Mutating a nanobody against a tetratricopeptide repeat protein

The target, a tetratricopeptide repeat protein from Actinomycetes: MLLWPIRWRTPRAAIDLGDRLSSRGDLDGALRAFQRAMDSNDYHCRPGGAWWMANLLKRQGDRDAAQACYQRAIDSRHEAWAPRAATDLADMLIEQGHTAMACSYYQLAITYGDPANPDSIWARRAQERLDALLARPDD

The starting nanobody: QVQLQESGGGLVQPGGSLRLSCAASGSVGSILLMGWYRQPPGKQREWVATINDLGRTAYADSVKGRFAISRDNAKNTVYLQMNDLKPEDTAVYYCNALERGWMSWGQGTQVTVSS

Backbone model:
């Protein structure tokens, strides 16, 4: 029996395939693979796929589509993917000069962190970025 | 887009307290985050406190232990309780709200701490 079709069907395998296709320059294939993860019912891979797709769209320069996909990961309220996506969206907003909105998304990332693990890496990263932003001269 | 209206500012002596309110109206079900910023005289606007749609909070170091942000979901209202006020807290206080990809600001309310 073919193991490849079985692995291909899982949401985790779809993310792994998307990452590989992206690395090989097959961007359309990567997007389709991440979309399959986003369309799944998997609690972790649905928001994870959204985050992967957002990063790929950002690299392609499609900031509006990237923002929509980051927001899908944020809307999941997943304890790891939501703060990670909010932090990366804030970083993208900084690059666009949207500093006030970026500050709000960093704050969102900080406050969406796992309450059982307030020092989670993604919430801590968002706090570091916010602190650096607020420490700049008033201009 | 939501609309924000602040109230509760005023003149208070050092060591005193004030409670600011920010009422949200319009498409309130889409709000992810509400917070308070302030602009001291001659200075840039600075963040004060934030509360998200799950009720979790965060504070700037300068106000931790003195200020408390809270919300009343039934009234779509966020409060800033300010205790042990100092002259350095003098500022125009602005409420803001983050919807998906959109920020709204209130008009501001003046807080003056002076003897």
């Amino acid at each position: 029996m073919l193991l490849w079709p079985i692995r291909w069907r899982t949401p985790r395998a779809a993310i792994d395939l998307g990452d590989r296709l992206s690395s090989r320059g097959d961007l359309d294939g990567a997007l389709r693979a991440f979309q399959r993860a986003m369309d799944s019912n998997d609690y972790h891979c649905r928001p994870g796929g959204a985050w992967w797709m957002a990063n790929l769209l950002k690299r392609q320069g499609d900031r509006d589509a990237a923002q929509a996909c980051y927001q899908r990961a944020i809307d999941s309220r997943h304890e790891a993917w939501a703060p990670r996506a909010a932090t990366d969206l804030a970083d993208m907003l900084i690059e666009q000069g949207h500093t006030a909105m970026a500050c709000s998304y960093y704050q969102l990332a900080i406050t969406y962190g796992d309450p059982a693990n307030p020092d989670s890496i993604w919430a801590r990263r968002a706090q570091e970025r916010l602190d650096a932003l607020l420490a700049r001269p008033d201009d | 887009q939501v609309q924000l209206q602040e109230s509760g500012g005023g003149l208070v002596q050092p060591g005193g307290s004030l409670r600011l309110s920010c009422a949200a109206s319009g498409s309130v079900g889409s709000i992810l985050l509400m917070g308070w910023y302030r602009q001291p005289p001659g200075k840039q606007r600075e963040w004060v406190a934030t509360i998200n749609d799950l009720g979790r909070t965060a504070y700037a170091d300068s106000v931790k232990g003195r200020f408390a942000i809270s919300r009343d979901n039934a009234k779509n209202t966020v409060y800033l309780q300010m205790n042990d006020l100092k002259p350095e807290d003098t500022a125009v206080y602005y409420c803001n709200a983050l919807e998906r990809g959109w920020m709204s600001w209130g008009q501001g309310t003046q807080v003056t701490v002076s003897s």

The site is mostly helical, centered on target residues Ala100 to Tyr112, with Gln71, Asp75 and the loop residue Arg77 alongside. Numbering runs sequentially along each chain. All structures and binding effects here come from a model, not from experiments. Each variant is compared with the template, the best design so far, and mutations are always in the nanobody.

What does glycine in place of Arg100 do? This CDR3 arginine touches the target's Gln71 and forms a salt bridge with Asp75, close to the like-charged Arg77.

Prediction: The variant ranks lower and is dropped. Gly100 makes no lasting contact, binder Leu98 leaves target Ser104, and binder Gly101 loses its backbone hydrogen bond to target Tyr105. These wider losses suggest that glycine makes the loop too flexible.

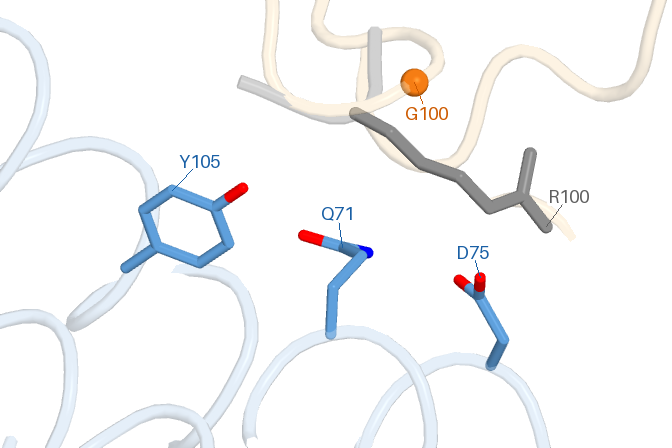
Glycine replacing Arg100 near target Gln71, Asp75 and Tyr105, with the old side chain gray, the new residue orange and the target blue. Here and below, any dashes link polar atoms that lie close in one sampled model; only those that persist from model to model count as bonds in the text.

What about leucine in place of Arg100, together with proline in place of Ala58? The arginine pairs with target Asp75, while Ala58, in CDR2, only grazes target Thr111.

Prediction: The calculation strongly disfavors the pair and cannot place the nanobody reliably. Proline may distort the CDR2 strand, or leucine may suit its polar surroundings poorly, but the effects cannot be separated.

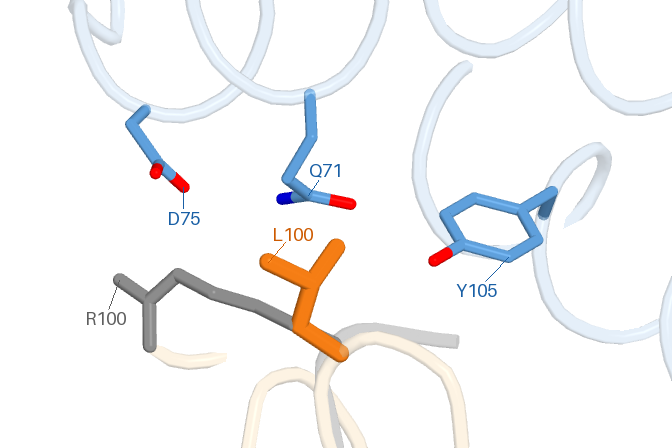
Leucine replacing Arg100, overlaid on the template's pose near target Gln71, Asp75 and Tyr105.

Is there room for alanine in place of Gly101? The backbone of this CDR3 glycine hydrogen-bonds to target Tyr105.

Prediction: Computed affinity falls. Ala101 only brushes target Met101 and Tyr105, and the hydrogen bond is gone. The loop probably needs glycine's small size or backbone freedom to make that bond.

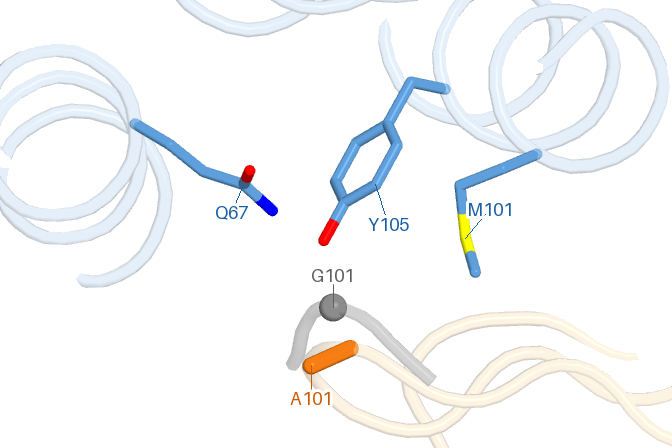
Alanine replacing Gly101 beside target Gln67, Met101 and Tyr105.

How does aspartate fare in place of Asn52? This CDR2 asparagine hydrogen-bonds to the side chain and backbone of target Thr111 and rests against Tyr112.

Prediction: The mutation is predicted to be severely damaging, leaving no dependable binding geometry. Aspartate has a similar shape but cannot donate a hydrogen bond to a backbone carbonyl. It probably also buries a charge next to the binder's own Asp53.

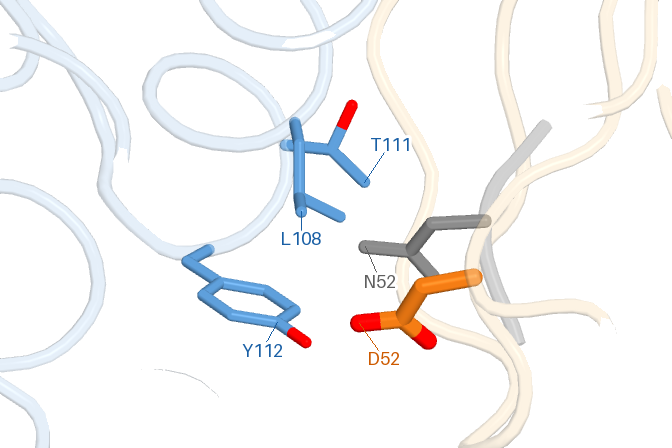
Aspartate replacing Asn52 near target Leu108, Thr111 and Tyr112.

What follows from histidine in place of Arg56 and phenylalanine in place of Met103? Arg56, in CDR2, lies against target Thr111 and Pro115 and hydrogen-bonds to the Gly113 backbone. Met103, in CDR3, covers target Ala100 and Met101.

Prediction: Modelled binding is weaker. His56 hydrogen-bonds to the Thr111 backbone but no longer reaches Gly113 or Pro115. Phe103 keeps methionine's contacts and adds target Ser104, while binder Gln44 loses touch with target Asp138. Histidine's shorter reach is a plausible cause, though neither mutation is isolated.

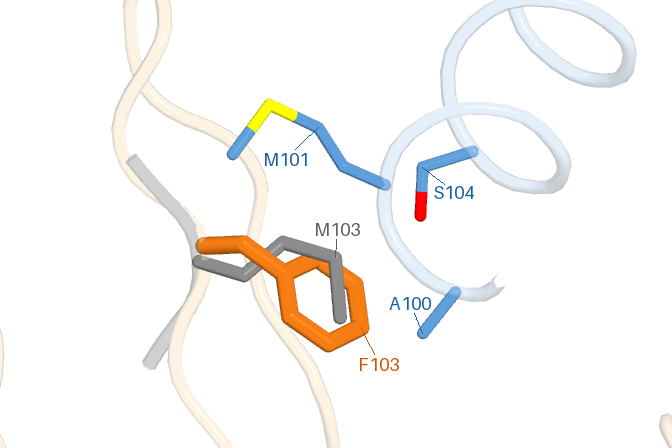
Phenylalanine replacing Met103 beside target Ala100, Met101 and Ser104.

What happens with serine in place of Arg56 and glutamate in place of Leu98? The arginine reaches the target's Gly113 loop, and the CDR3 leucine sits against target Ser104 and Tyr105.

Prediction: This variant ranks far lower, and its position on the target is uncertain. Serine is likely too short to reach the loop, and glutamate would put a charge on an uncharged patch. Either could be responsible.

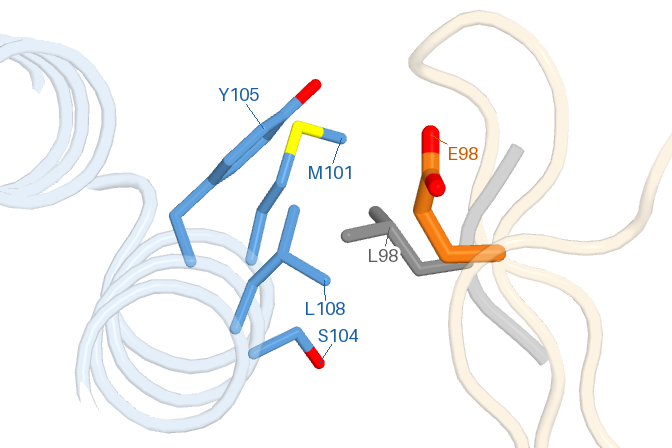
Glutamate replacing Leu98, overlaid on the template's pose near target Met101, Ser104, Tyr105 and Leu108.

Can phenylalanine serve in place of Arg56, with its contacts to target Thr111, Gly113 and Pro115?

Prediction: Expected affinity falls sharply, and no trustworthy complex emerges. The ring offers surface but no hydrogen-bond donor, which suggests that arginine's long, flexible chain and polar tip matter more than bulk.

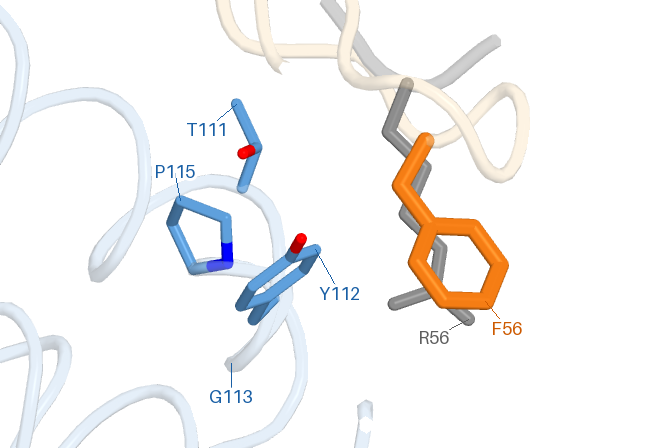
Phenylalanine replacing Arg56 near target Thr111, Tyr112, Gly113 and Pro115.

And phenylalanine in place of Asp53? This CDR2 aspartate forms a salt bridge with target Arg77, and both touches and hydrogen-bonds to Tyr112.

Prediction: The calculation heavily disfavors it and settles on no reliable arrangement. Phenylalanine can form neither polar link, so the small acidic side chain appears to be an anchor.

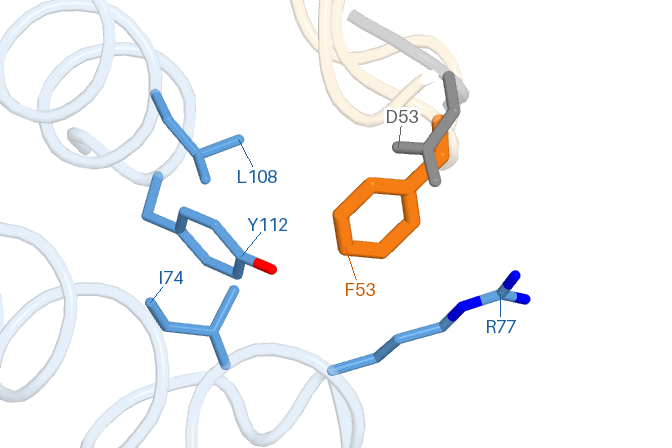
Phenylalanine replacing Asp53 among target Ile74, Arg77, Leu108 and Tyr112.

What is the effect of arginine in place of Leu33, combined with aspartate in place of Asn52? Leu33, in CDR1, contacts target Ser104 and Leu108, while Asn52 bonds to target Thr111.

Prediction: The pair is predicted to be very damaging, with no credible docking. Asp52 alone has a similar result, so little can be learned about Arg33, although a charge probably suits that uncharged surface poorly.

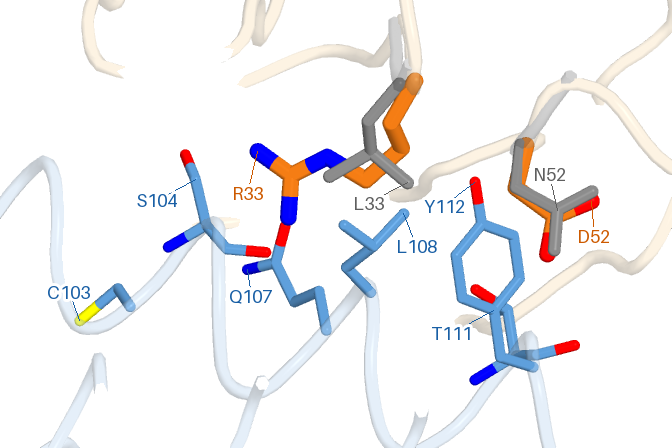
Arginine replacing Leu33 and aspartate replacing Asn52, overlaid on the template's pose near target Ser104, Leu108, Thr111 and Tyr112.

How does proline behave in place of Arg100, which touches target Gln71 and pairs with Asp75 near Arg77?

Prediction: The mutation is predicted to be advantageous, and this variant becomes the template. Pro100 keeps the Gln71 contact, giving up both the salt bridge and the proximity to a like charge. Glycine also removes the charge yet ranks lower, so the gain plausibly comes from proline holding CDR3 in a suitable shape.

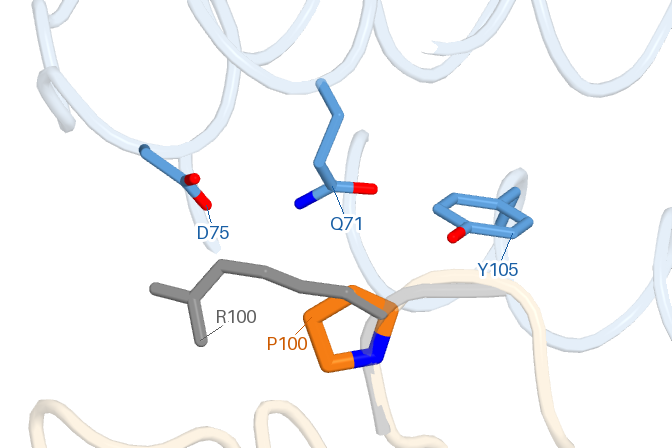
Proline replacing Arg100 near target Gln71, Asp75 and Tyr105.

With Pro100 carried forward, what does phenylalanine do in place of Leu32, a CDR1 residue that rests on target Leu108?

Prediction: It ranks lower. Phe32 keeps the Leu108 contact and also meets target Asp75. A nonpolar ring may shield that carboxylate from water without offering it a partner.

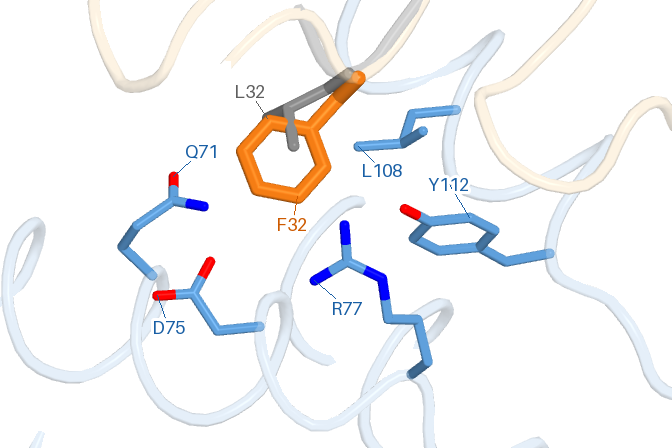
Phenylalanine replacing Leu32 near target Asp75, Arg77 and Leu108.

What about arginine in place of the same Leu32, beside target Leu108?

Prediction: Computed affinity rises, and Arg32 joins the template. It still touches Leu108 and forms a salt bridge with target Asp75, which lost its partner when Arg100 was replaced. That pairing apparently outweighs the nearby positive charge of target Arg77.

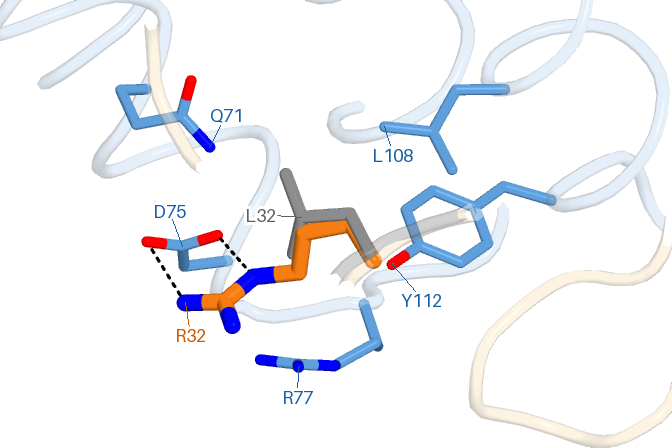
Arginine replacing Leu32 near target Asp75, Arg77 and Leu108.

What comes of serine in place of Thr50 and leucine in place of Trp102? Thr50, in CDR2, presses against target Gln107 and hydrogen-bonds to it. Trp102, in CDR3, hardly meets target Met101.

Prediction: The pair is favored by the calculation, and both mutations enter the template. Ser50 keeps the hydrogen bond with less close contact, and Leu102 remains marginal to the interface. The contacts do not explain the gain, and neither mutation can claim it alone.

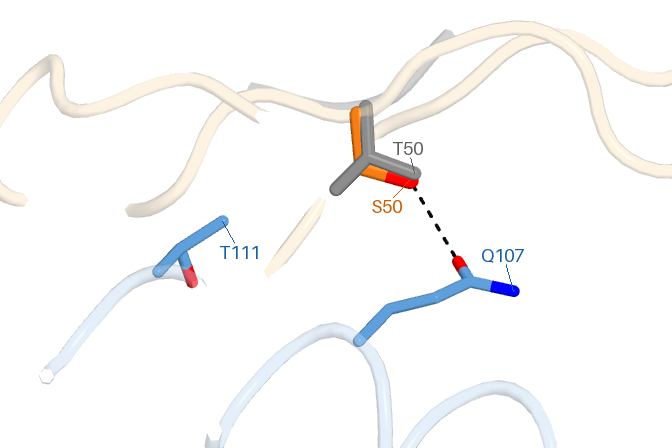
Serine replacing Thr50 beside target Gln107 and Thr111.

How does asparagine fare in place of Leu98, which lies against target Ser104 and Tyr105?

Prediction: Modelled binding is weaker, so leucine stays. Asn98 hydrogen-bonds to target Ser104 and Gln107 and touches Leu108, but leaves Tyr105, and the nanobody shifts. Binder Arg32 loses target Leu108, Leu33 loses Ser104, and Trp47 loses its hydrogen bond to Gln107. The new contacts seem not to repay the disturbed nonpolar fit.

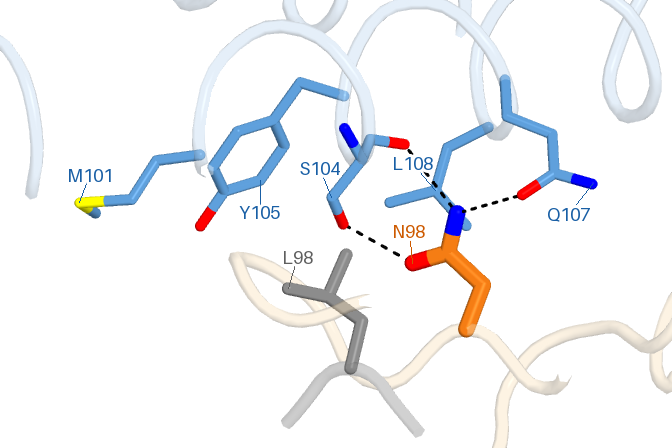
Asparagine replacing Leu98 near target Ser104, Tyr105, Gln107 and Leu108.

What results from tryptophan in place of Asp53 and phenylalanine in place of Met103? The aspartate bonds to target Arg77 and Tyr112, and the methionine covers target Ala100 and Met101.

Prediction: The variant ranks much lower and is dropped. Trp53 hydrogen-bonds to Tyr112 and lies against target Asp75 and Arg77, but the salt bridge is gone. Phe103 again adds target Ser104, while binder Arg32 loses Leu108 and Trp47 loses its bond to Gln107. The earlier result with Phe53 points to the missing aspartate, though Phe103 may contribute.

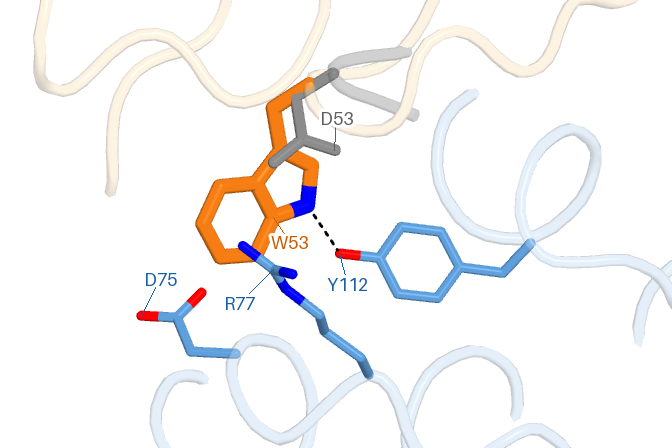
Tryptophan replacing Asp53 near target Asp75, Arg77 and Tyr112.

The best design overall carries Arg32, Ser50, Pro100 and Leu102. It ranks far above the starting nanobody, and its interface is predicted with confidence.

Its sequence: QVQLQESGGGLVQPGGSLRLSCAASGSVGSIRLMGWYRQPPGKQREWVASINDLGRTAYADSVKGRFAISRDNAKNTVYLQMNDLKPEDTAVYYCNALEPGLMSWGQGTQVTVSS

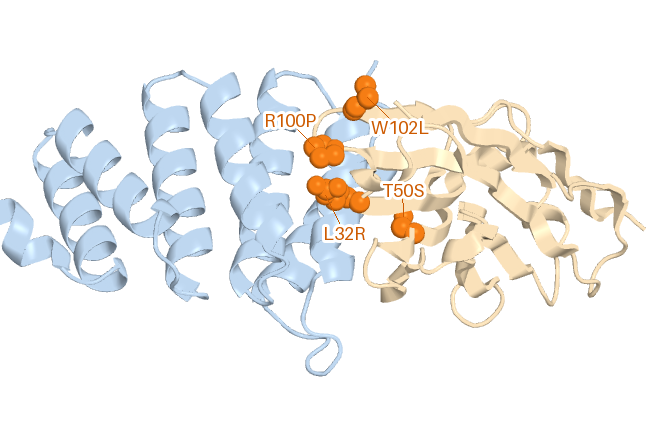
The final complex, with the target pale blue, the nanobody pale orange and the mutated side chains as orange spheres.

The predictions favor a binder that matches each charge at the edge of this site: Arg32 for target Asp75 and Asp53 for target Arg77. In CDR2, they favor the neutral amide of Asn52 at target Thr111 and the long donor Arg56 at the Gly113 loop. Target Gln107 takes hydrogen bonds from the binder's Tyr37, Trp47 and Ser50.

Along the target helix, the favored design lays nonpolar Leu33, Leu98 and Met103 over the surface from Ala100 to Leu108. Its CDR3 pairs a rigid Pro100 with Gly101, whose backbone bonds to target Tyr105. The calculations argue against aromatic rings at binder positions 32, 53 and 56, an acid at 52, a polar residue at 98, glycine at 100 and even a methyl group at 101. Extra contacts do not appear to help when they displace well-matched ones.